A binder for this site has to cover exposed aromatic and aliphatic side chains on short β-strands while also accommodating the lysines and arginines in the loops around them. Burying a nonpolar surface is usually favorable, but stripping water from a charged group is costly unless it gets a partner in return.

The target is an AP2/ERF domain-containing protein from Erwiniaceae, and this sequence may be just one domain of it: MPPLNLIRDLLFYNEKTGVFFWRVTRGVRKKGAVAGTIDPKGYVSITISKKRYRAHRLAWYYFYGSEPDLDIDHINRKPSDNRISNLRLATKFQNHHNQGVSKNNKTGFKGVHFSQREGKYLSQITINHKRISLGYHNTAEEANQAYLKAAELYQGKFSLK

The starting design is a 64-residue minibinder: MKRYTAEELVAIALEAYEELKREGFSEEDFADGLGAILRTAYENYEPDISLEEIERLFRERVRR

In silico complex, binder last:
């Protein structure tokens, strides 16, 4: 990532629309013009000093003042919607499961499911394409704590807060 | 998911317009950026009315 001061000198980020604007004219890019191009998969990229950067990562860095140490998800699954309210930290294995989780997950906690057979909450995490059981817990909150601890341990500095 | 009203979307666009003015963008600078704000808001908030209607309402409210 370029230094934050450079990013803020070159670009203005509007958090409500998710749009970046150029603050300065450089070549064919005029002050006030929208920064970025959309690729075929719908992601927006912005070129700074001949390097391409994902706009959602730039938006996070710009807004929070710190570089994201995790992947950034689009909550509504629209990769061009870079409103700060639509961005969250994620894991690589979460991106595989984003499509089917929210509607049927009555616990509200990632990796946590109620087991009718055990009468308890099962905690599971996928690491290196292997599903690992983190055991059965009496409450959804306890199961979620086991998940978060495992995610931190197995993913290094990875943290889902 | 709920759909935003024309009034809500125009308010979002007006807020963005005023913020650009505070950041030192002139009205000439806005010409291309303003269209992008309206189009992006239309796409991201999915309002019940057309983009053309939103543009017309927004320009009426910005008129000096």
């Amino acid at each position: 990532m370029p230094p934050l001061n450079l990013i803020r000198d070159l670009l203005f980020y509007n958090e409500k629309t998710g749009v970046f604007f150029w603050r300065v004219t450089r070549g064919v890019r005029k002050k006030g013009a929208v920064a970025g191009t959309i690729d075929p998969k719908g992601y927006v990229s912005i070129t700074i000093s001949k390097k391409r950067y994902r706009a959602h990562r730039l938006a996070w860095y710009y807004f929070y003042g710190s570089e994201p140490d995790l992947d950034i998800d689009h909550i509504n699954r629209k990769p061009s919607d870079n409103r700060i309210s639509n961005l969250r930290l994620a894991t690589k294995f979460q991106n595989h499961h984003n499509q089917g989780v929210s509607k049927n997950n009555k616990t509200g906690f990632k990796g946590v499911h109620f087991s009718q057979r055990e009468g308890k909450y099962l905690s599971q995490i996928t690491i290196n394409h292997k599903r690992i059981s983190l055991g059965y817990h009496n409450t959804a909150e306890e199961a979620n704590q086991a998940y978060l601890k495992a995610a931190e341990l197995y993913q290094g500095k990875f943290s889902l807060k | 998911m709920k759909r935003y009203t024309a009034e809500e979307l125009v308010a979002i666009a007006l807020e963005a317009y005023e913020e650009l003015k505070r950041e030192g963008f002139s009205e000439e600078d806005f010409a291309d950026g303003l269209g992008a704000i309206l189009r992006t808001a239309y796409e991201n908030y999915e309002p019940d009315i057309s983009l053309e209607e939103i543009e017309r309402l927004f320009r009426e409210r910005v008129r000096r």

All structures and binding effects here are computed, and would need experiments to confirm them.

At the start, binder L20, F25 and I37 lie against an aromatic patch that includes target F12 and F21. Binder E23 and D29 form salt bridges with target R23 and K31, while binder N44 and Y45 sit against target R83. Each design adds mutations to the incumbent, meaning the best design so far, and is compared with it.

The predicted binding call for D29M is a loss. Binder D29, in helix 2, rests against target K31 and pairs with its charge. Methionine could cover the lysine's aliphatic stem but offers nothing to its ammonium group, which plausibly explains the result. The variant cannot be placed confidently, so its actual contacts are unknown. The starting design remains the incumbent.

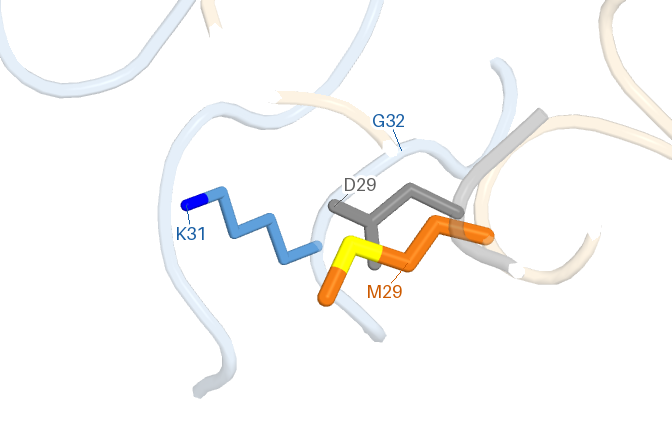
D29M near target K31 and G32, with the old side chain in gray, the new one in orange and target residues in blue. Dashes in these pictures mark polar contacts in a single prediction; only those that persist from model to model count as bonds in the text.

A16L, E18R and D29E together: a worse binder, by prediction. In helix 1, binder A16 only grazes target N14 and T17, and binder E18 has no consistent partner. D29E keeps the charge that pairs with target K31 but moves it out by a methylene. With no reliable pose and three simultaneous changes, the blame can't be assigned, and none is kept.

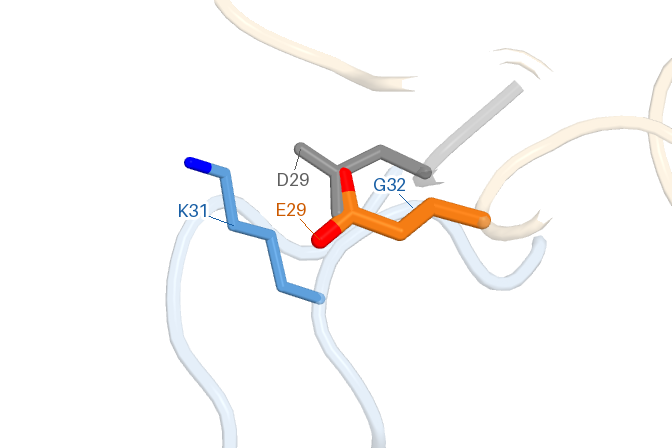
D29E beside target K31 and G32.

The thing to know about G24E with D29W and A36M is that the set is expected to greatly weaken the interaction. Binder G24, in the loop between the helices, makes a backbone hydrogen bond to target K31, and binder A36 touches target V34. Replacing glycine may strain that loop, while tryptophan removes the charge facing the lysine. These are only possibilities, since the model finds no convincing placement. The incumbent stays.

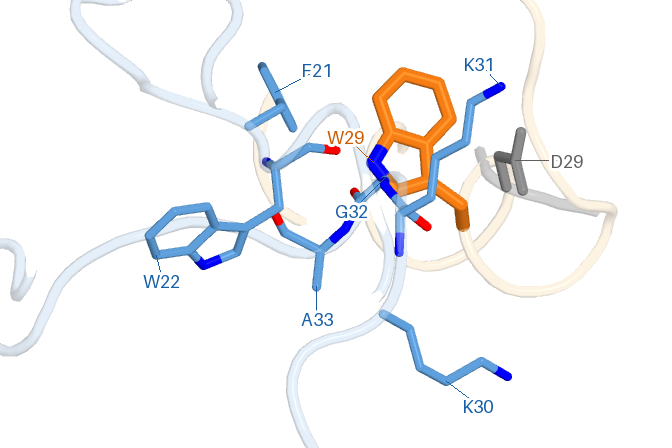
D29W, with the variant laid onto the earlier design's pose, near target F21, W22 and K30 through A33.

For A16L, T40A and P47S, the computed effect on binding is favorable. Binder L16 now packs against target N14 and F21, where alanine hardly reached the surface. Binder A40 keeps the contact that threonine made with target V19, and loop position 47 stays out of the interface. Binder E15 also gains a salt bridge to target K16.

Extra nonpolar packing from leucine is an attractive explanation, but nothing isolates it, and A16L was also in an earlier losing combination. All three mutations go into the new incumbent.

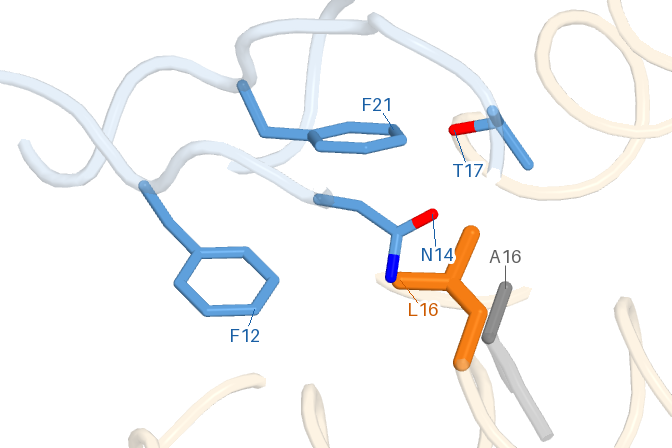
A16L among target F12, N14, T17 and F21.

The predicted binding of the I12Y, A36F and Y45W variant falls far short of the incumbent's. Binder I12 and A36 only brush target T17 and V34, respectively. Binder Y45 hydrogen-bonds to the backbone of target K16 and lies against target R83. All three replacements add bulk, and tryptophan lacks tyrosine's hydroxyl. The pose is too uncertain to show which matters, and the set is dropped.

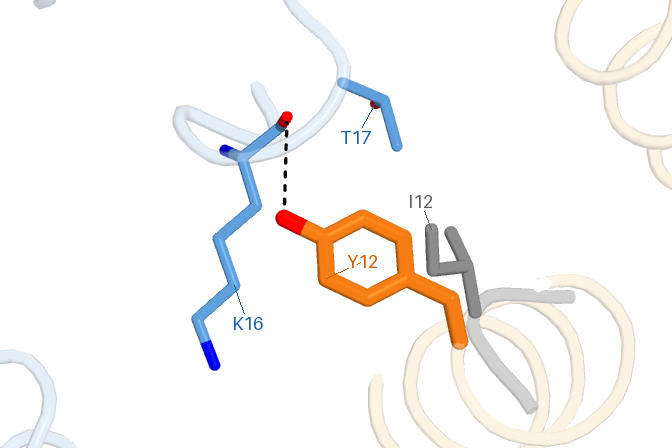
I12Y next to target K16 and T17.

A41I is likely beneficial for binding, relative to the incumbent. Binder A41, in helix 2, makes no lasting contact, whereas isoleucine reaches target T17. Binder L16 now touches that threonine too. Threonine has a methyl group to offer a nonpolar neighbor, so the gain probably comes from closing a gap around it. A41I is carried forward.

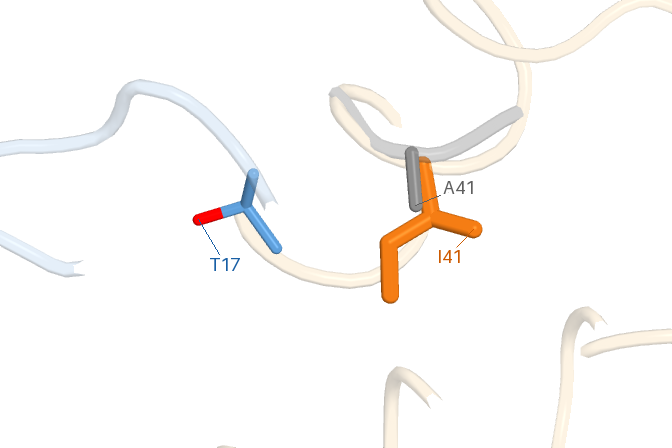
A41I beside target T17.

For E23W, D29Q and N44W, the computed call is a large loss. Binder E23 and D29 lose the charges that pair with target R23 and K31. Binder N44, which fits against target D81 and R83 and hydrogen-bonds to the backbone of target T17, becomes a bulky indole. Any of these could hurt, and there is no trustworthy pose to separate them. The incumbent holds.

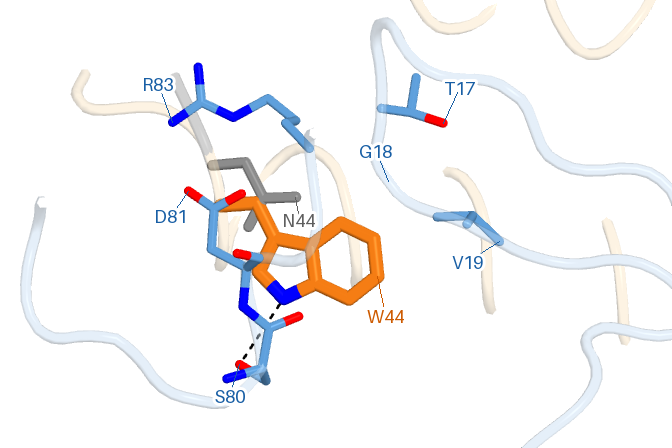
N44W near target T17, G18, V19, S80, D81 and R83.

E23D: essentially no change in predicted binding. At this helix 1 position, aspartate still touches target F12 and still forms the salt bridge with target R23. Binder F30 picks up a contact with target G32, to no evident benefit. The arginine is long and flexible, which may let it meet either acid. The incumbent keeps E23.

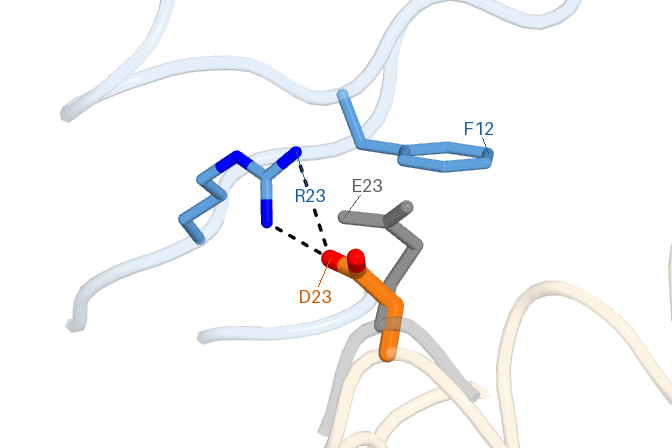
E23D with target F12 and R23.

The main point about F25Y with D29I and N44Y is that the model expects a much weaker interaction. Binder F25 nestles among target F12, W22, R23, K31 and G32, where an added hydroxyl might be hard to accommodate. The other mutations remove the acid facing target K31 and enlarge the residue beside target D81 and R83. The binding mode is unresolved, so no single cause emerges, and all three are discarded.

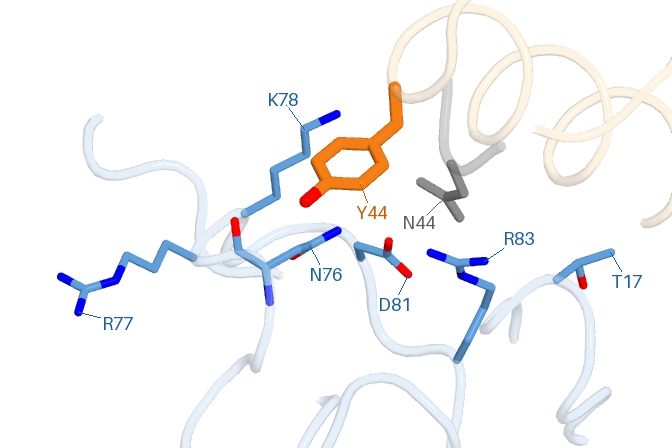
N44Y, with the variant laid onto the earlier design's pose, near target T17, N76, R77, K78, D81 and R83.

I12Y on its own is computed to be strongly unfavorable. Isoleucine in helix 1 only skims target K16 and T17, while tyrosine packs against target K16 and L160. Those added contacts don't explain the loss. Still, this mutation is damaging enough alone that the earlier combination containing it says little about A36F or Y45W. I12 stays.

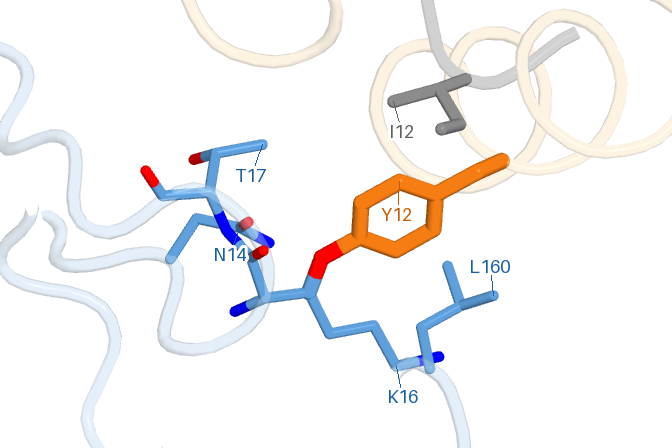
I12Y among target N14, K16, T17 and L160.

In predicted binding, the E19V variant underperforms the incumbent. Binder E19, in helix 1, lies against target F12 and hydrogen-bonds to target N14, though it also sits near the like charge of target E15. Valine removes that repulsion and keeps the F12 contact, and binder F25 gains target F21, but the hydrogen bond disappears. That bond seems to be worth more than the repulsion costs, and E19 is retained.

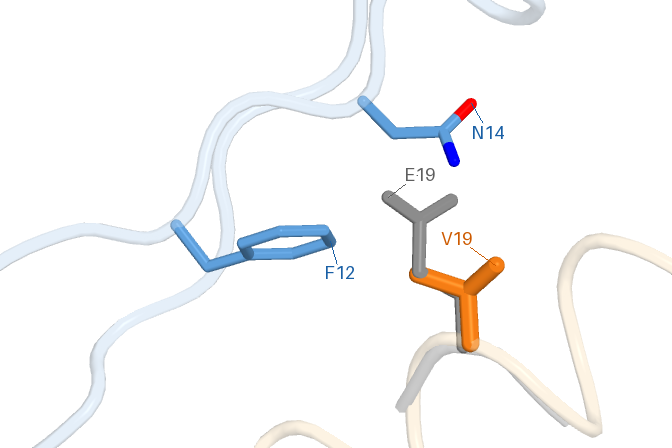
E19V beside target F12 and N14.

E19M is likely to be very detrimental to binding. Methionine also keeps the contact with target F12 without bonding to target N14, and binder F25 again reaches target F21. In addition, binder E15 loses its salt bridge to target K16, and binder N44 loses its hydrogen bond to the target T17 backbone. Since both a short and a long hydrophobe fare worse, position 19 probably needs its polar tip. The incumbent is unchanged.

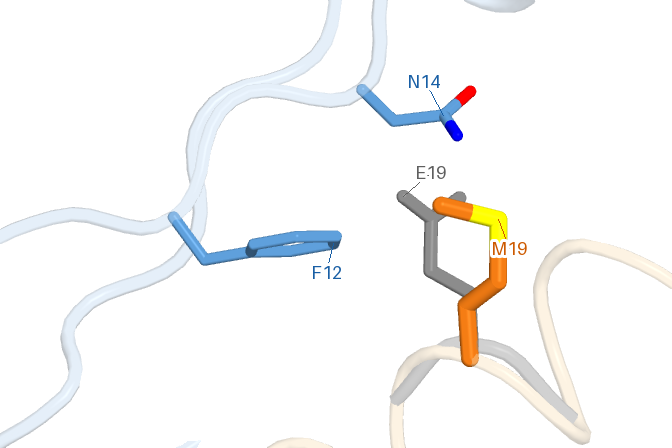
E19M beside target F12 and N14.

The modelled binding call for E15D is about even. Shortening this helix 1 acid breaks its salt bridge with target K16 and leaves it without a regular partner. The bond from binder N44 to the target T17 backbone goes too, while binder F25 gains target F21. Apparently neither lost interaction is essential, perhaps because water readily replaces them. The incumbent keeps E15.

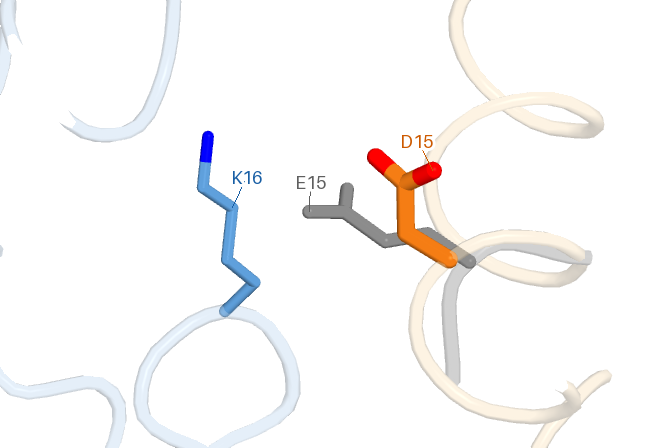
E15D near target K16.

I37A: a far better binder, according to the prediction. Binder I37, in helix 2, presses against target F21, whereas alanine only lightly touches target T17, V19 and F21. Binder L16 also loses its contact with target T17, and binder N44 its hydrogen bond to that residue's backbone.

The contacts alone don't account for such a gain. One possibility is that isoleucine crowds the strand surface and alanine lets the helix settle more comfortably. Alanine also favors helix formation more than a β-branched residue does. I37A joins the incumbent.

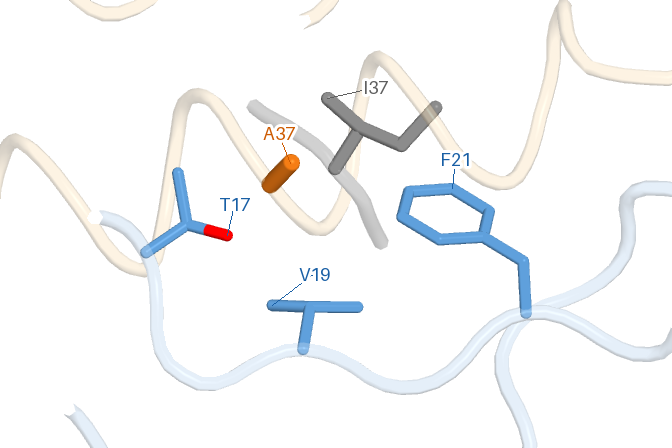
I37A facing target T17, V19 and F21.

What to know about E8Y is that it leaves the predicted interaction about where it was. Binder E8, early in helix 1, has no stable partner, while tyrosine reaches target F158. Binder I12 gains packing against target K16 as binder E15 loses it. The new aromatic contact may be too peripheral to matter, or may be offset by that rearrangement. It is not adopted.

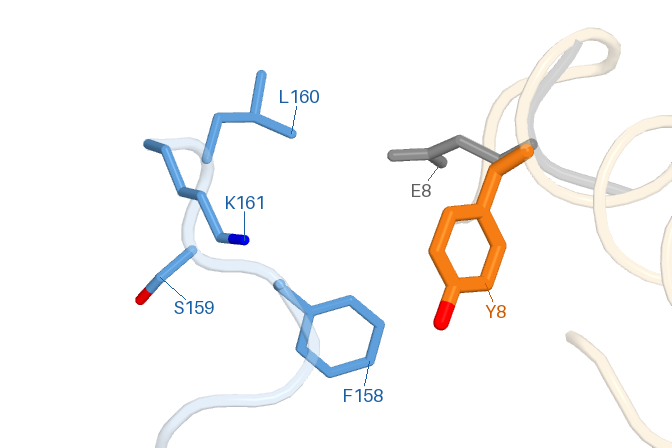
E8Y near target F158, S159, L160 and K161.

K2H has no appreciable computed effect on binding. Binder K2, in the N-terminal loop, touches target S159, and histidine gives up that contact. A touch between two chain ends plausibly contributes little. The incumbent keeps K2.

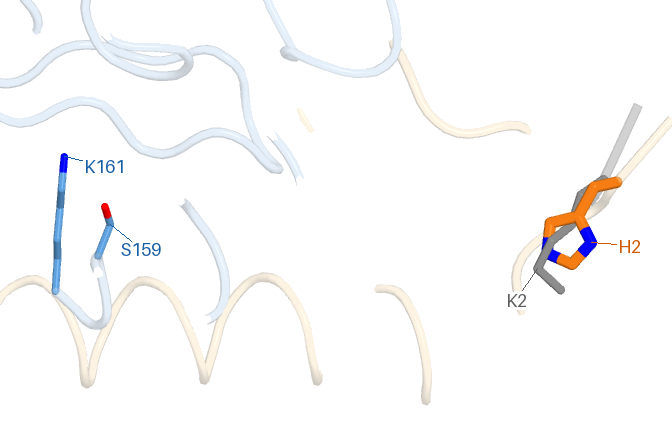
K2H near target S159 and K161.

The D29Y variant's modelled binding trails the incumbent's. Tyrosine only grazes target K31, G32 and A33, where aspartate had a salt bridge to K31. Binder G24 also loses its backbone hydrogen bond to that lysine, and binder E15 its packing on target K16, although binder F30 gains target G32. As with methionine, a neutral side chain seems a poor substitute for the acid. D29 stays.

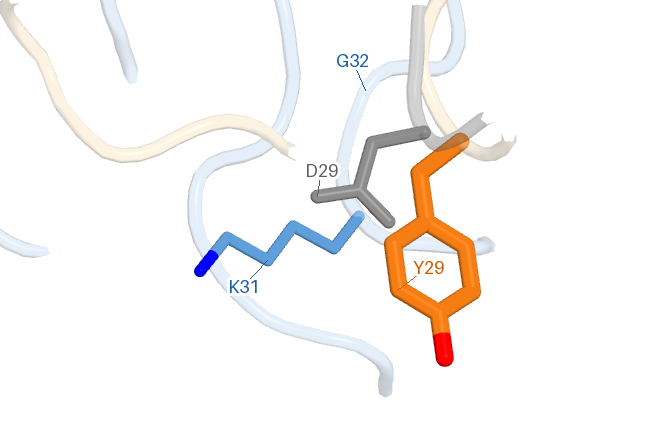
D29Y beside target K31 and G32.

A40G is likely neutral for binding, relative to the incumbent. By now binder A40 makes only glancing contact with target T17 and V19, and glycine makes none that persists. The methyl group apparently adds little at this interface. The incumbent keeps A40.

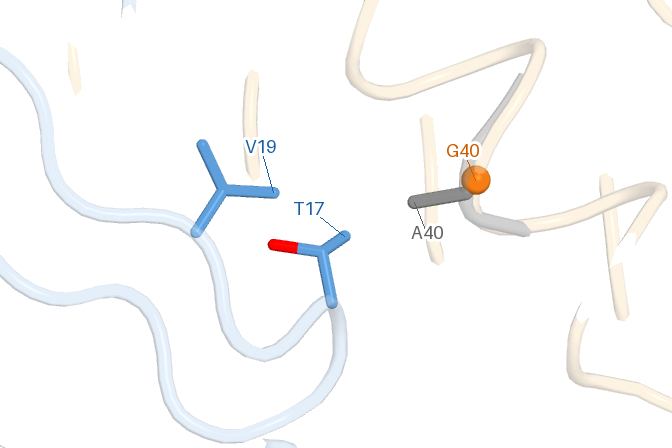
A40G near target T17 and V19.

The best design overall carries A16L, I37A, T40A, A41I and P47S. It has a confidently modelled interface and is predicted to bind far better than the starting design.

Its sequence is: MKRYTAEELVAIALELYEELKREGFSEEDFADGLGAALRAIYENYESDISLEEIERLFRERVRR

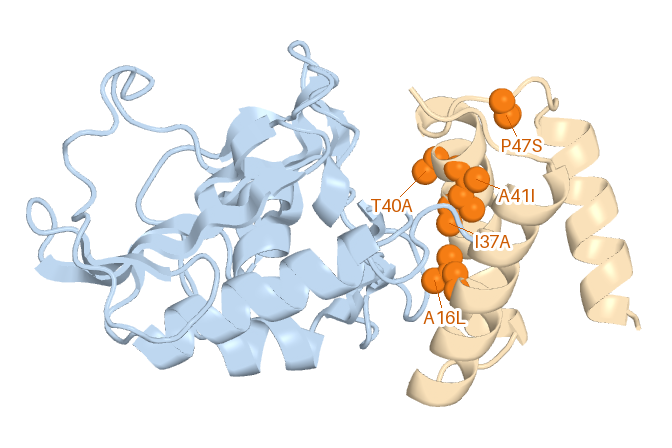
The whole final complex, with the target in pale blue, the binder in pale orange and side chains that differ from the start as orange spheres.

For this target, the predictions favor a nonpolar center with carefully sized side chains. Binder L16, L20 and F25 cover the patch around target F12 and F21, although none was tested alone. The clearest gains come from a small residue at binder position 37, facing target F21, and a larger aliphatic one at 41, against target T17. Binder position 40 can be as small as glycine.

Around that center, the predictions favor specific polar partners: glutamate at binder position 19 for target N14, either acid at 23 for target R23, and aspartate at 29 for target K31. Every design that replaces D29 fares worse, though only methionine and tyrosine were tried in isolation. Binder G24, N44 and Y45 supply hydrogen bonds involving backbone atoms and are sensible to retain, with the caveat that they were changed only in combinations.

The changes to avoid are hydrophobes in place of the acids at binder positions 19 and 29, and tyrosine at 12. Binder positions 2, 8 and 15 tolerate the substitutions tried but gain nothing from them. An extra contact does not reliably improve predicted binding here, so check whether a side chain needs trimming before making it larger.